Client: The target ends in a phenylalanine, an aromatic ring at the very tip of the chain. Can an antibody use it?

Consultant: The starting design places its CDR-H2 loop against that ring. Every structure and binding effect here is a prediction from modeling, not a measurement.

Client: The target is a bacterial DUF7669 domain-containing protein: MGAKEEVLAAAKIVIKSRGINEFAVGEVIQYMQKNKTKYKEPTIRSQIVSRCCVNSPKHHDDQYKYFKRIRKNTYKILEF

The starting antibody Fv is: VH: QVQLVQSGAEVKKPGASVKVSCKASGYTFTSAEMHWVRQAPGQGLEWMGEINPSKGFTNYNEKFKSRVTMTRDTSTSTVYMELSSLRSEDTAVYYCARLRVSTGLDLWGQGTTVTVSS VL: DIQMTQSPSSLSASVGDRVTITCRASQGIRDFLAWYQQKPGKAPKLLIYSASKLHTGVPSRFSGSGSGTDFTFTISSLQPEDIATYYCQQDFLLPFTFGQGTKLEIK

The two are predicted to dock like this:
């Protein structure tokens, strides 16, 4: 399972109990670290805020449409 | 025919609640977000919130968060918006609208007029 | 919240005229900007999304441009059926926000 797939799966778990589609970057990082991910924090953060985020500050040509930033340090899931 | 059909007009007293329905047809109900937008008489458009109809997850405009609940019923392809503790300022036309990724609000219901008066 | 400011609030033009409406965001929204048409008593109708992309079935006389904070909506040759109120809307961050609207009338 690659970094983007693991990050998406973790984000889905983080929001599951709330019924509200929003998460902070740190919540996903904390969940993945608790579950002994092989990925380092900067990699996880880059996936959430950039590679997998449709409205990241910098555009990526091969961007994955998993997340959207909805306000400061707060993201929603686009793909379930 | 791709459409969103909303429930009929409502007249309410201050302090009551209203629940507006929005039935989707002609497309896969779970494939797109459903949003609610209202318009007070002679005013512009105000976004209230969204629901993911596949999983039922929501995001609300903070202005309404304490008073609004959005739900869905996948067996009837219907989304509901309930607004409680109604005030005269809540008098508006309430629209449901579909959002597909990267396309804007491309399908709108006909609107439901809610009138709050003493 | 991102504030959207439209200009002008209203305008009157003749059939065949080029019509321009502007929309300014209070912060950068890249190209996350849509334009809607609303006729009296009707729901809004999507015309343009992603600042410049024409929605399916919308006549080519409608166009949009801009990115960042400054956006322009243009009708190249005004038709009688274009009488409506026009709204811009950002879908960059939540809450989604709309401009206050521009009421367009035919002389």
């Amino acid at each position: 399972m690659g970094a983007k797939e693991e990050v998406l799966a973790a984000a889905k778990i983080v929001i599951k109990s709330r019924g509200i589609n929003e998460f902070a970057v740190g919540e996903v990082i904390q969940y993945m670290q608790k579950n002994k991910t092989k990925y380092k924090e900067p990699t996880i953060r880059s996936q959430i805020v950039s590679r997998c985020c449709v409205n990241s500050p910098k555009h990526h040509d091969d961007q994955y449409k998993y997340f959207k930033r909805i306000r400061k340090n707060t993201y929603k899931i686009l793909e379930f | 025919q791709v459409q969103l059909v909303q429930s009929g007009a409502e007249v309410k007293k201050p302090g009551a609640s209203v629940k507006v329905s929005c039935k989707a047809s002609g497309y896969t109900f779970t494939s797109a977000e459903m949003h609610w937008v209202r318009q007070a008489p002679g005013q512009g458009l105000e976004w209230m919130g969204e629901i993911n109809p596949s999983k039922g997850f929501t995001n609300y405009n903070e202005k309404f968060k304490s008073r609004v609940t959005m739900t869905r019923d996948t067996s009837t392809s219907t989304v509901y918006m309930e607004l409680s503790s109604l005030r005269s300022e809540d008098t508006a036309v309430y629209y449901c609208a579909r959002l597909r990724v990267s396309t804007g609000l491309d399908l709108w219901g006909q609107g439901t007029t809610v009138t709050v008066s003493s | 919240d991102i504030q959207m400011t439209q200009s002008p609030s209203s305008l009157s033009a003749s059939v065949g005229d080029r019509v321009t409406i502007t929309c300014r965001a209070s912060q950068g929204i890249r190209d996350f900007l849509a334009w809607y048409q609303q006729k009296p008593g009707k729901a809004p109708k999507l015309l343009i999304y992603s600042a410049s992309k024409l929605h399916t079935g919308v006549p080519s006389r409608f166009s949009g441009s801009g990115s960042g904070t400054d956006f322009t909506f243009t009708i190249s040759s005004l038709q009688p059926e274009d009488i409506a109120t026009y709204y811009c809307q950002q879908d960059f961050l939540l809450p989604f926000t709309f401009g206050q609207g521009t009421k367009l009338e035919i002389k």

How do they meet?

Consultant: I number each chain sequentially, marking the antibody's heavy and light chains H: and L: and leaving target residues unprefixed. CDR-H2 covers that ring, Phe80, and the stretch from Ile15 to Asn21. H:Glu33 and H:Glu50 form salt bridges with Lys76. The light chain meets the Val54 to Ser56 loop and the Lys68 to Ile70 strand.

Client: What does H:p.Phe57Asp do, in CDR-H2?

Consultant: It underperforms the start in silico by a wide margin. The original ring nestles among Ile15, Lys16, Gly19, Asn21 and Phe80, while the mutant has no reliable docked position. A small, charged carboxylate probably cannot replace that broad nonpolar surface.

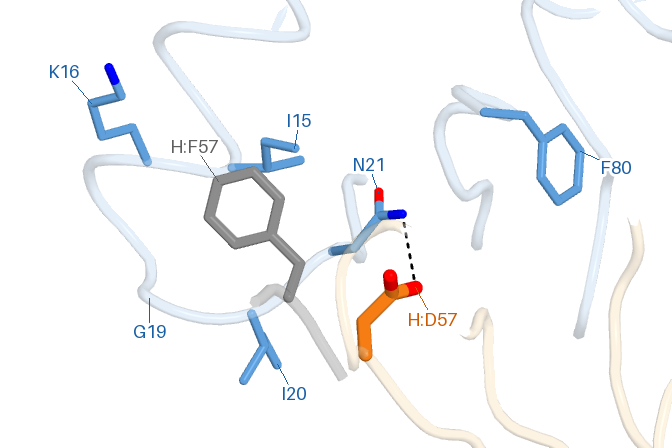
H:p.Phe57Asp near Ile15, Lys16, Gly19, Ile20, Asn21 and Phe80, with the old side chain gray, the new one orange and target residues blue. Here and below, any dashes link polar atoms that lie close in one sampled model; the text follows the consensus of the predictions, so the two can differ.

Client: And L:p.Leu94Phe, in CDR-L3?

Consultant: This mutant scores above the start and becomes the current lead. Like leucine, phenylalanine rests against Ile70 and keeps a backbone hydrogen bond with it, but it also reaches Lys76. H:Glu50 loses its packing against that lysine, and H:Phe57 picks up Ile20. The larger ring may fill the interface more completely.

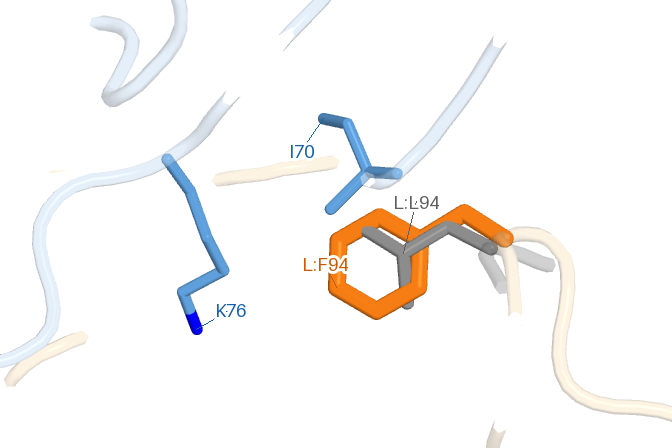
L:p.Leu94Phe beside Ile70 and Lys76.

Client: What about H:p.Asn52Leu, L:p.Arg30Asn and L:p.Leu93Ser together?

Consultant: They are computed to be strongly unfavorable. In the current lead, H:Asn52 touches Phe80, L:Arg30 hydrogen-bonds to the Ser56 backbone, and L:Leu93 lies against Arg69 and Ile70. The mutant cannot be placed with confidence, and with all these positions changing, I cannot single out a cause.

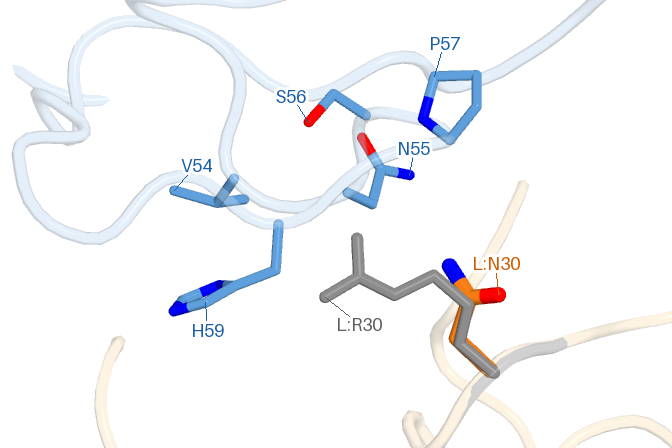
L:p.Arg30Asn near Val54, Asn55, Ser56, Pro57 and His59, with the mutant laid onto the earlier design's pose.

Client: How does L:p.Phe96Tyr fare, in CDR-L3?

Consultant: It outperforms the current lead in silico and replaces it. Phenylalanine only grazes Lys68, whereas tyrosine hydrogen-bonds to it, so the added hydroxyl is the likely benefit. L:Phe32 also settles against Lys68, H:Val101 reaches Leu78, and the packing against Lys76 passes from L:Phe94 back to H:Glu50.

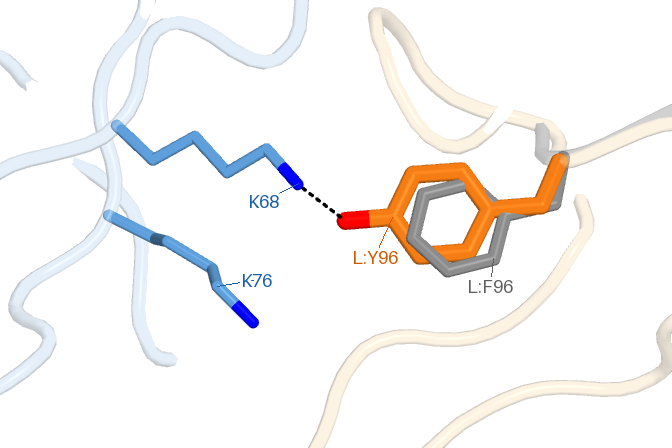
L:p.Phe96Tyr beside Lys68 and Lys76.

Client: Suppose we combine H:p.Lys55Ile, H:p.Thr58Arg and L:p.Leu93Tyr?

Consultant: That mutant scores far below the current lead. H:Ile55 still touches Phe80. H:Arg58 keeps the backbone bonds with Gly19 and Asn21 and adds another to Gly19. L:Tyr93 stays against Arg69 and Ile70 and gains a hydrogen bond to Arg69. The contacts do not explain the drop, which shows that extra hydrogen bonds guarantee nothing.

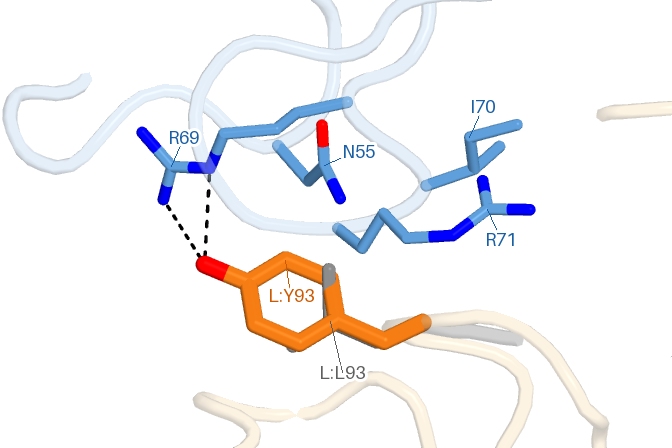
L:p.Leu93Tyr near Asn55, Arg69, Ile70 and Arg71.

Client: What about H:p.Lys55Asn by itself?

Consultant: It is computed to be about neutral, so the current lead stays. Lysine lies against Phe80, which the shorter asparagine hardly reaches. Some packing against Asn21, Lys76 and Leu78 also goes. These contacts appear to contribute little.

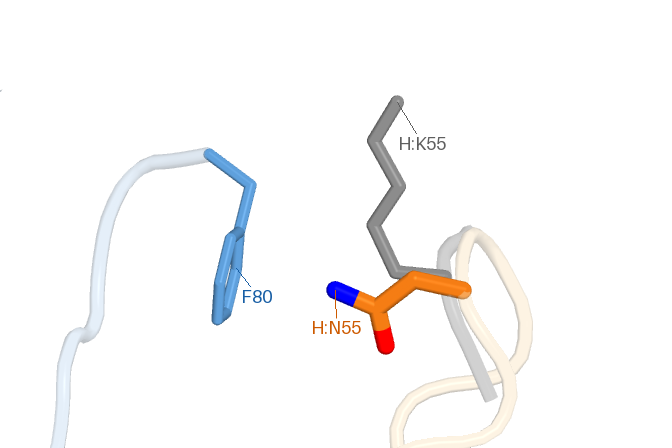
H:p.Lys55Asn beside Phe80.

Client: And L:p.Phe92Leu, in CDR-L3?

Consultant: It is expected to hurt badly. L:Phe92 lies against Asn55 and hydrogen-bonds to it through its own backbone; with leucine, no dependable binding arrangement emerges. Both are hydrophobic, so the ring's size or flat face probably matters, perhaps by holding that backbone in position.

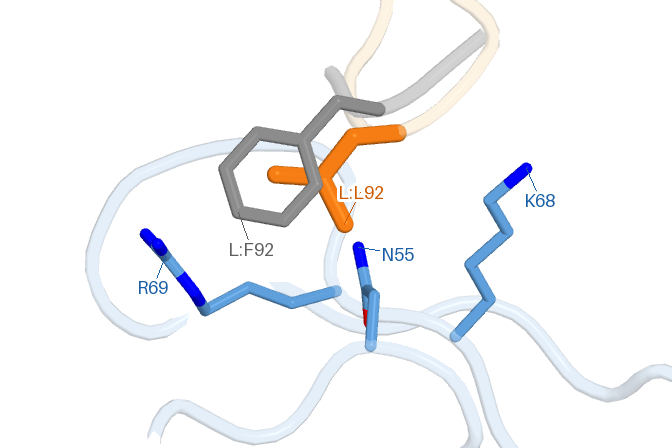
L:p.Phe92Leu near Asn55, Lys68 and Arg69, with the mutant laid onto the earlier design's pose.

Client: What happens with H:p.Leu105Phe, L:p.Phe94Leu and L:p.Tyr96Phe?

Consultant: The mutant underperforms the current lead in silico. Neither residue at H:105 makes lasting contact with the target. L:Leu94 still touches Ile70 but lacks the backbone bond, L:Phe96 loses the hydrogen bond to Lys68, and L:Phe32 slips off that lysine. Undoing the earlier gains plausibly explains this, although the heavy-chain mutation may contribute.

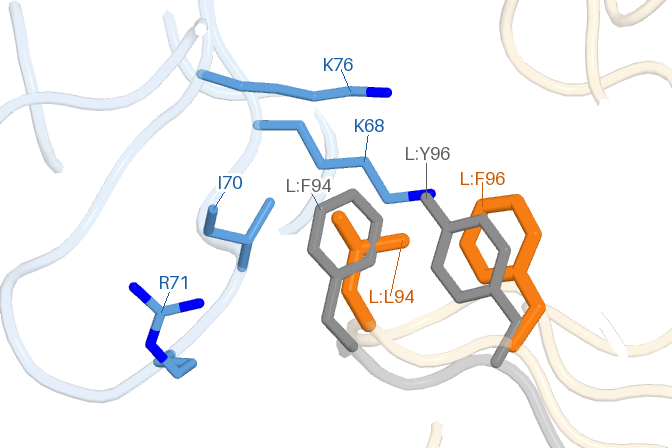
L:p.Phe94Leu and L:p.Tyr96Phe near Lys68, Ile70, Arg71 and Lys76.

Client: How about H:p.Phe57Ser, H:p.Thr103Val and L:p.Phe94Leu?

Consultant: Together they score well below the current lead, a large drop. Of the ring's partners, H:Ser57 keeps only Asn21. H:Glu33, H:Pro53 and H:Ser54 now meet Phe80, while H:Lys55 leaves it. L:Leu94 retains its Ile70 contacts, and H:103 stays off the target. Losing the H:57 ring is my main suspect, given the aspartate result, but this mutant does not isolate it.

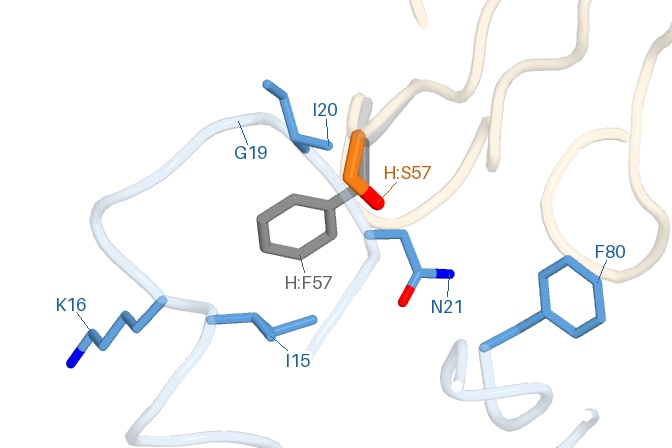
H:p.Phe57Ser near Ile15, Lys16, Gly19, Ile20, Asn21 and Phe80.

Client: And H:p.Gly56Thr with L:p.Phe92Glu and L:p.Phe94Leu?

Consultant: That combination is computed to be highly unfavorable. Beforehand, H:Gly56 brushes Gly19, L:Phe92 holds Asn55 and L:Phe94 holds Ile70; afterward, the model finds no convincing complex. The result fits a need for a ring at L:92, though replacing glycine could also strain CDR-H2.

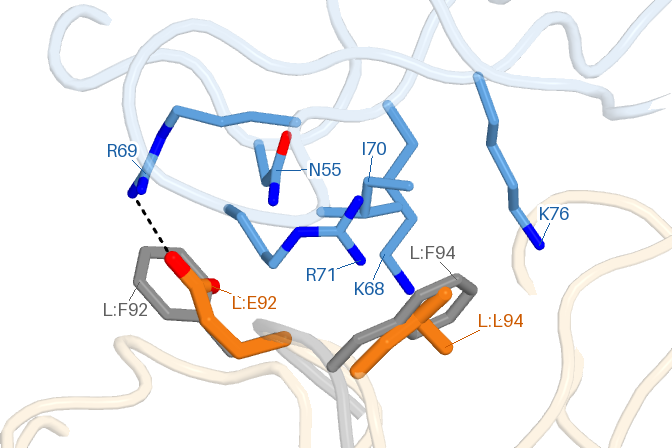
L:p.Phe92Glu and L:p.Phe94Leu near Asn55, Lys68, Arg69, Ile70, Arg71 and Lys76.

Client: What does L:p.Leu93Ser do alone?

Consultant: It is expected to hurt. Leucine spans Arg69 and Ile70, whereas serine only skims Ile70. This stretch of strand seems to reward a side chain with enough nonpolar bulk to cover it.

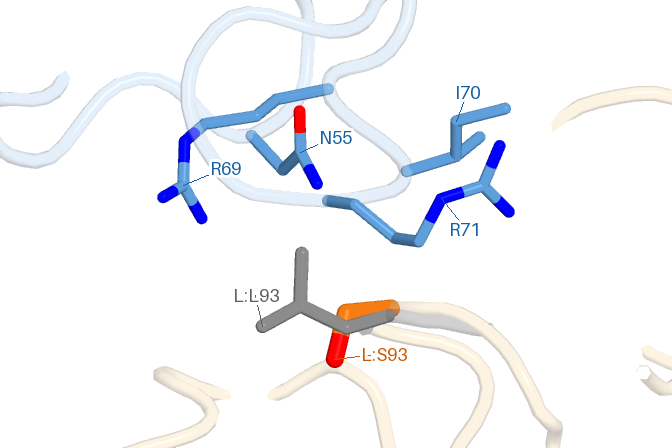
L:p.Leu93Ser near Asn55, Arg69, Ile70 and Arg71.

Client: And H:p.Ser102Lys, in CDR-H3?

Consultant: It scores about level with the current lead, which we keep. Serine has only a marginal contact with the target near position 65, and lysine finds no consistent partner. The position seems peripheral enough to tolerate a charge.

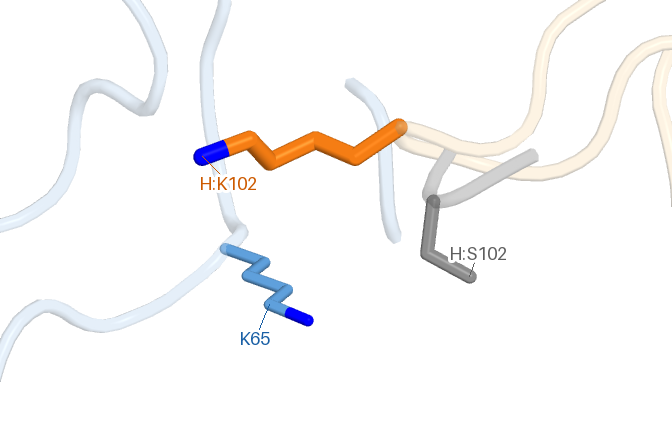
H:p.Ser102Lys near target position 65.

Client: What about H:p.Thr58Val, H:p.Val101Lys and L:p.Asp31Asn?

Consultant: This mutant outperforms the current lead in silico, and all three mutations carry forward. H:Val58 keeps threonine's backbone bonds with Gly19 and Asn21. H:Lys101 gives up valine's contacts with Leu78 and target position 65, L:31 has no stable partner before or after, and H:Glu50 loses packing against Lys76. Nothing there accounts for the gain, and no single mutation can take credit.

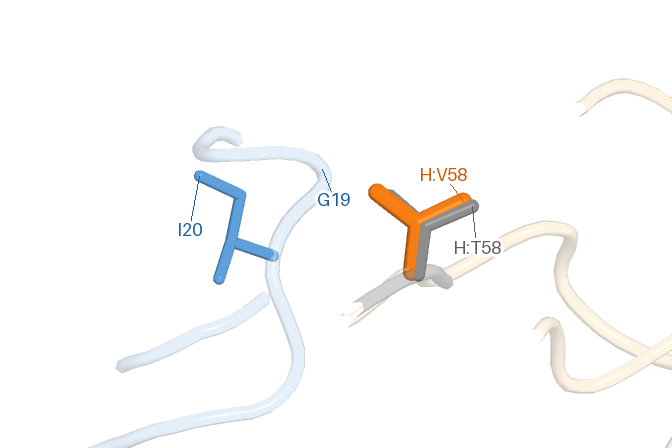
H:p.Thr58Val beside Gly19 and Ile20.

Client: How do H:p.Val58Thr, H:p.Ser102Thr and L:p.Arg30Asn compare?

Consultant: As a set, they are computed to be unfavorable. The H:58 backbone bonds persist, H:Thr102 gains contact with Val54, and H:Lys101 forms a salt bridge with Glu79. However, L:Asn30 only brushes Asn55 and Ser56, where arginine hydrogen-bonds to the backbone of Val54 and Ser56. Losing that reach may outweigh the additions, though the return to H:Thr58 could also matter.

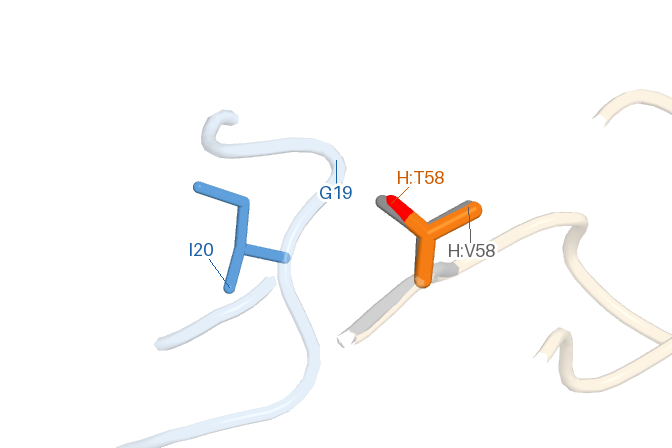
H:p.Val58Thr beside Gly19 and Ile20.

Client: And H:p.Val58Phe, L:p.Asp91Glu and L:p.Phe94Trp?

Consultant: The mutant underperforms the current lead severely in silico. H:Phe58 touches Ile20 but loses the backbone bonds with Gly19 and Asn21. L:Glu91 keeps its backbone bond to Lys68, although L:Phe32 leaves that lysine. L:Trp94 retains the Ile70 contacts and adds Lys76. The broken backbone pairing is a plausible cause, but three enlarged side chains could also crowd the interface.

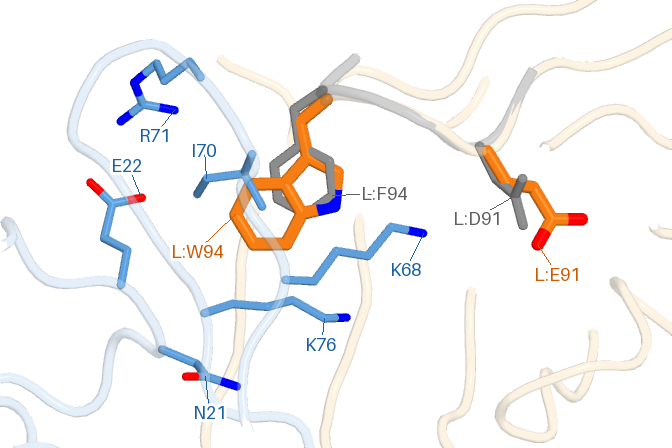
L:p.Phe94Trp and L:p.Asp91Glu near Asn21, Glu22, Lys68, Ile70, Arg71 and Lys76.

Client: What does H:p.Phe57Tyr do?

Consultant: It is expected to make little difference, so the current lead stands. Tyrosine keeps phenylalanine's contacts with Ile15, Lys16, Gly19, Asn21 and Phe80, losing only Ile20. The ring appears to do the work, with the hydroxyl merely tolerated.

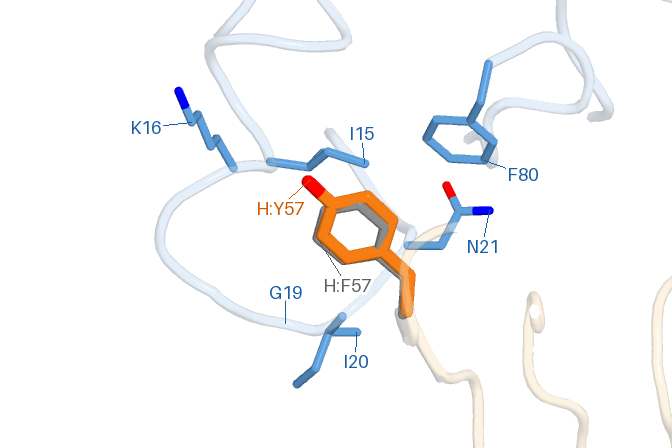
H:p.Phe57Tyr near Ile15, Lys16, Gly19, Ile20, Asn21 and Phe80.

Client: Which design is best overall?

Consultant: The one carrying H:p.Thr58Val, H:p.Val101Lys, L:p.Asp31Asn, L:p.Leu94Phe and L:p.Phe96Tyr. It scores far above the start, and its interface is modeled with confidence.

Its sequence is: VH: QVQLVQSGAEVKKPGASVKVSCKASGYTFTSAEMHWVRQAPGQGLEWMGEINPSKGFVNYNEKFKSRVTMTRDTSTSTVYMELSSLRSEDTAVYYCARLRKSTGLDLWGQGTTVTVSS VL: DIQMTQSPSSLSASVGDRVTITCRASQGIRNFLAWYQQKPGKAPKLLIYSASKLHTGVPSRFSGSGSGTDFTFTISSLQPEDIATYYCQQDFLFPYTFGQGTKLEIK

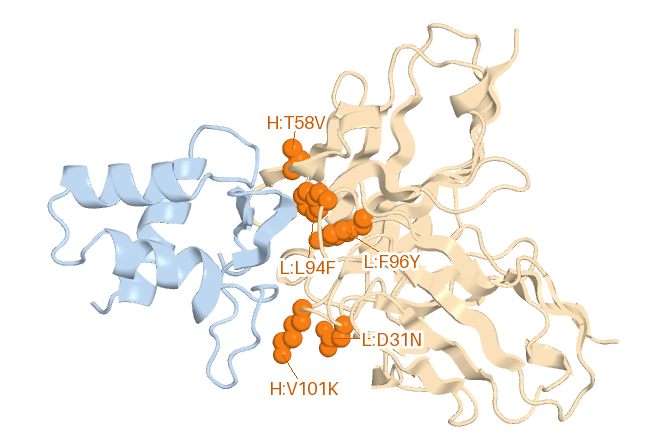
The whole final complex, with the target pale blue, the binder pale orange and side chains that differ from the start as orange spheres.

Client: So what does this target want from a binder?

Consultant: The predictions favor aromatic rings at several points: phenylalanine or tyrosine at H:57 between Ile15 and Phe80, phenylalanine at L:92 against Asn55, and phenylalanine at L:94 against Ile70. They also favor tyrosine at L:96 for a hydrogen bond to Lys68, and leucine at L:93 across Arg69 and Ile70.

Around those, the best model has H:Glu33 and H:Glu50 paired with Lys76, though neither is varied here. The long L:Arg30 reaches the backbone of Val54 and Ser56, and the compact H:Val58 pairs its backbone with Gly19 and Asn21. H:55 and H:102 each tolerate a polar substitution.

The predictions argue against small polar residues at H:57 or L:93, and against removing the L:92 ring. Bulky residues at H:58 also look risky, although that evidence comes only from combined mutations.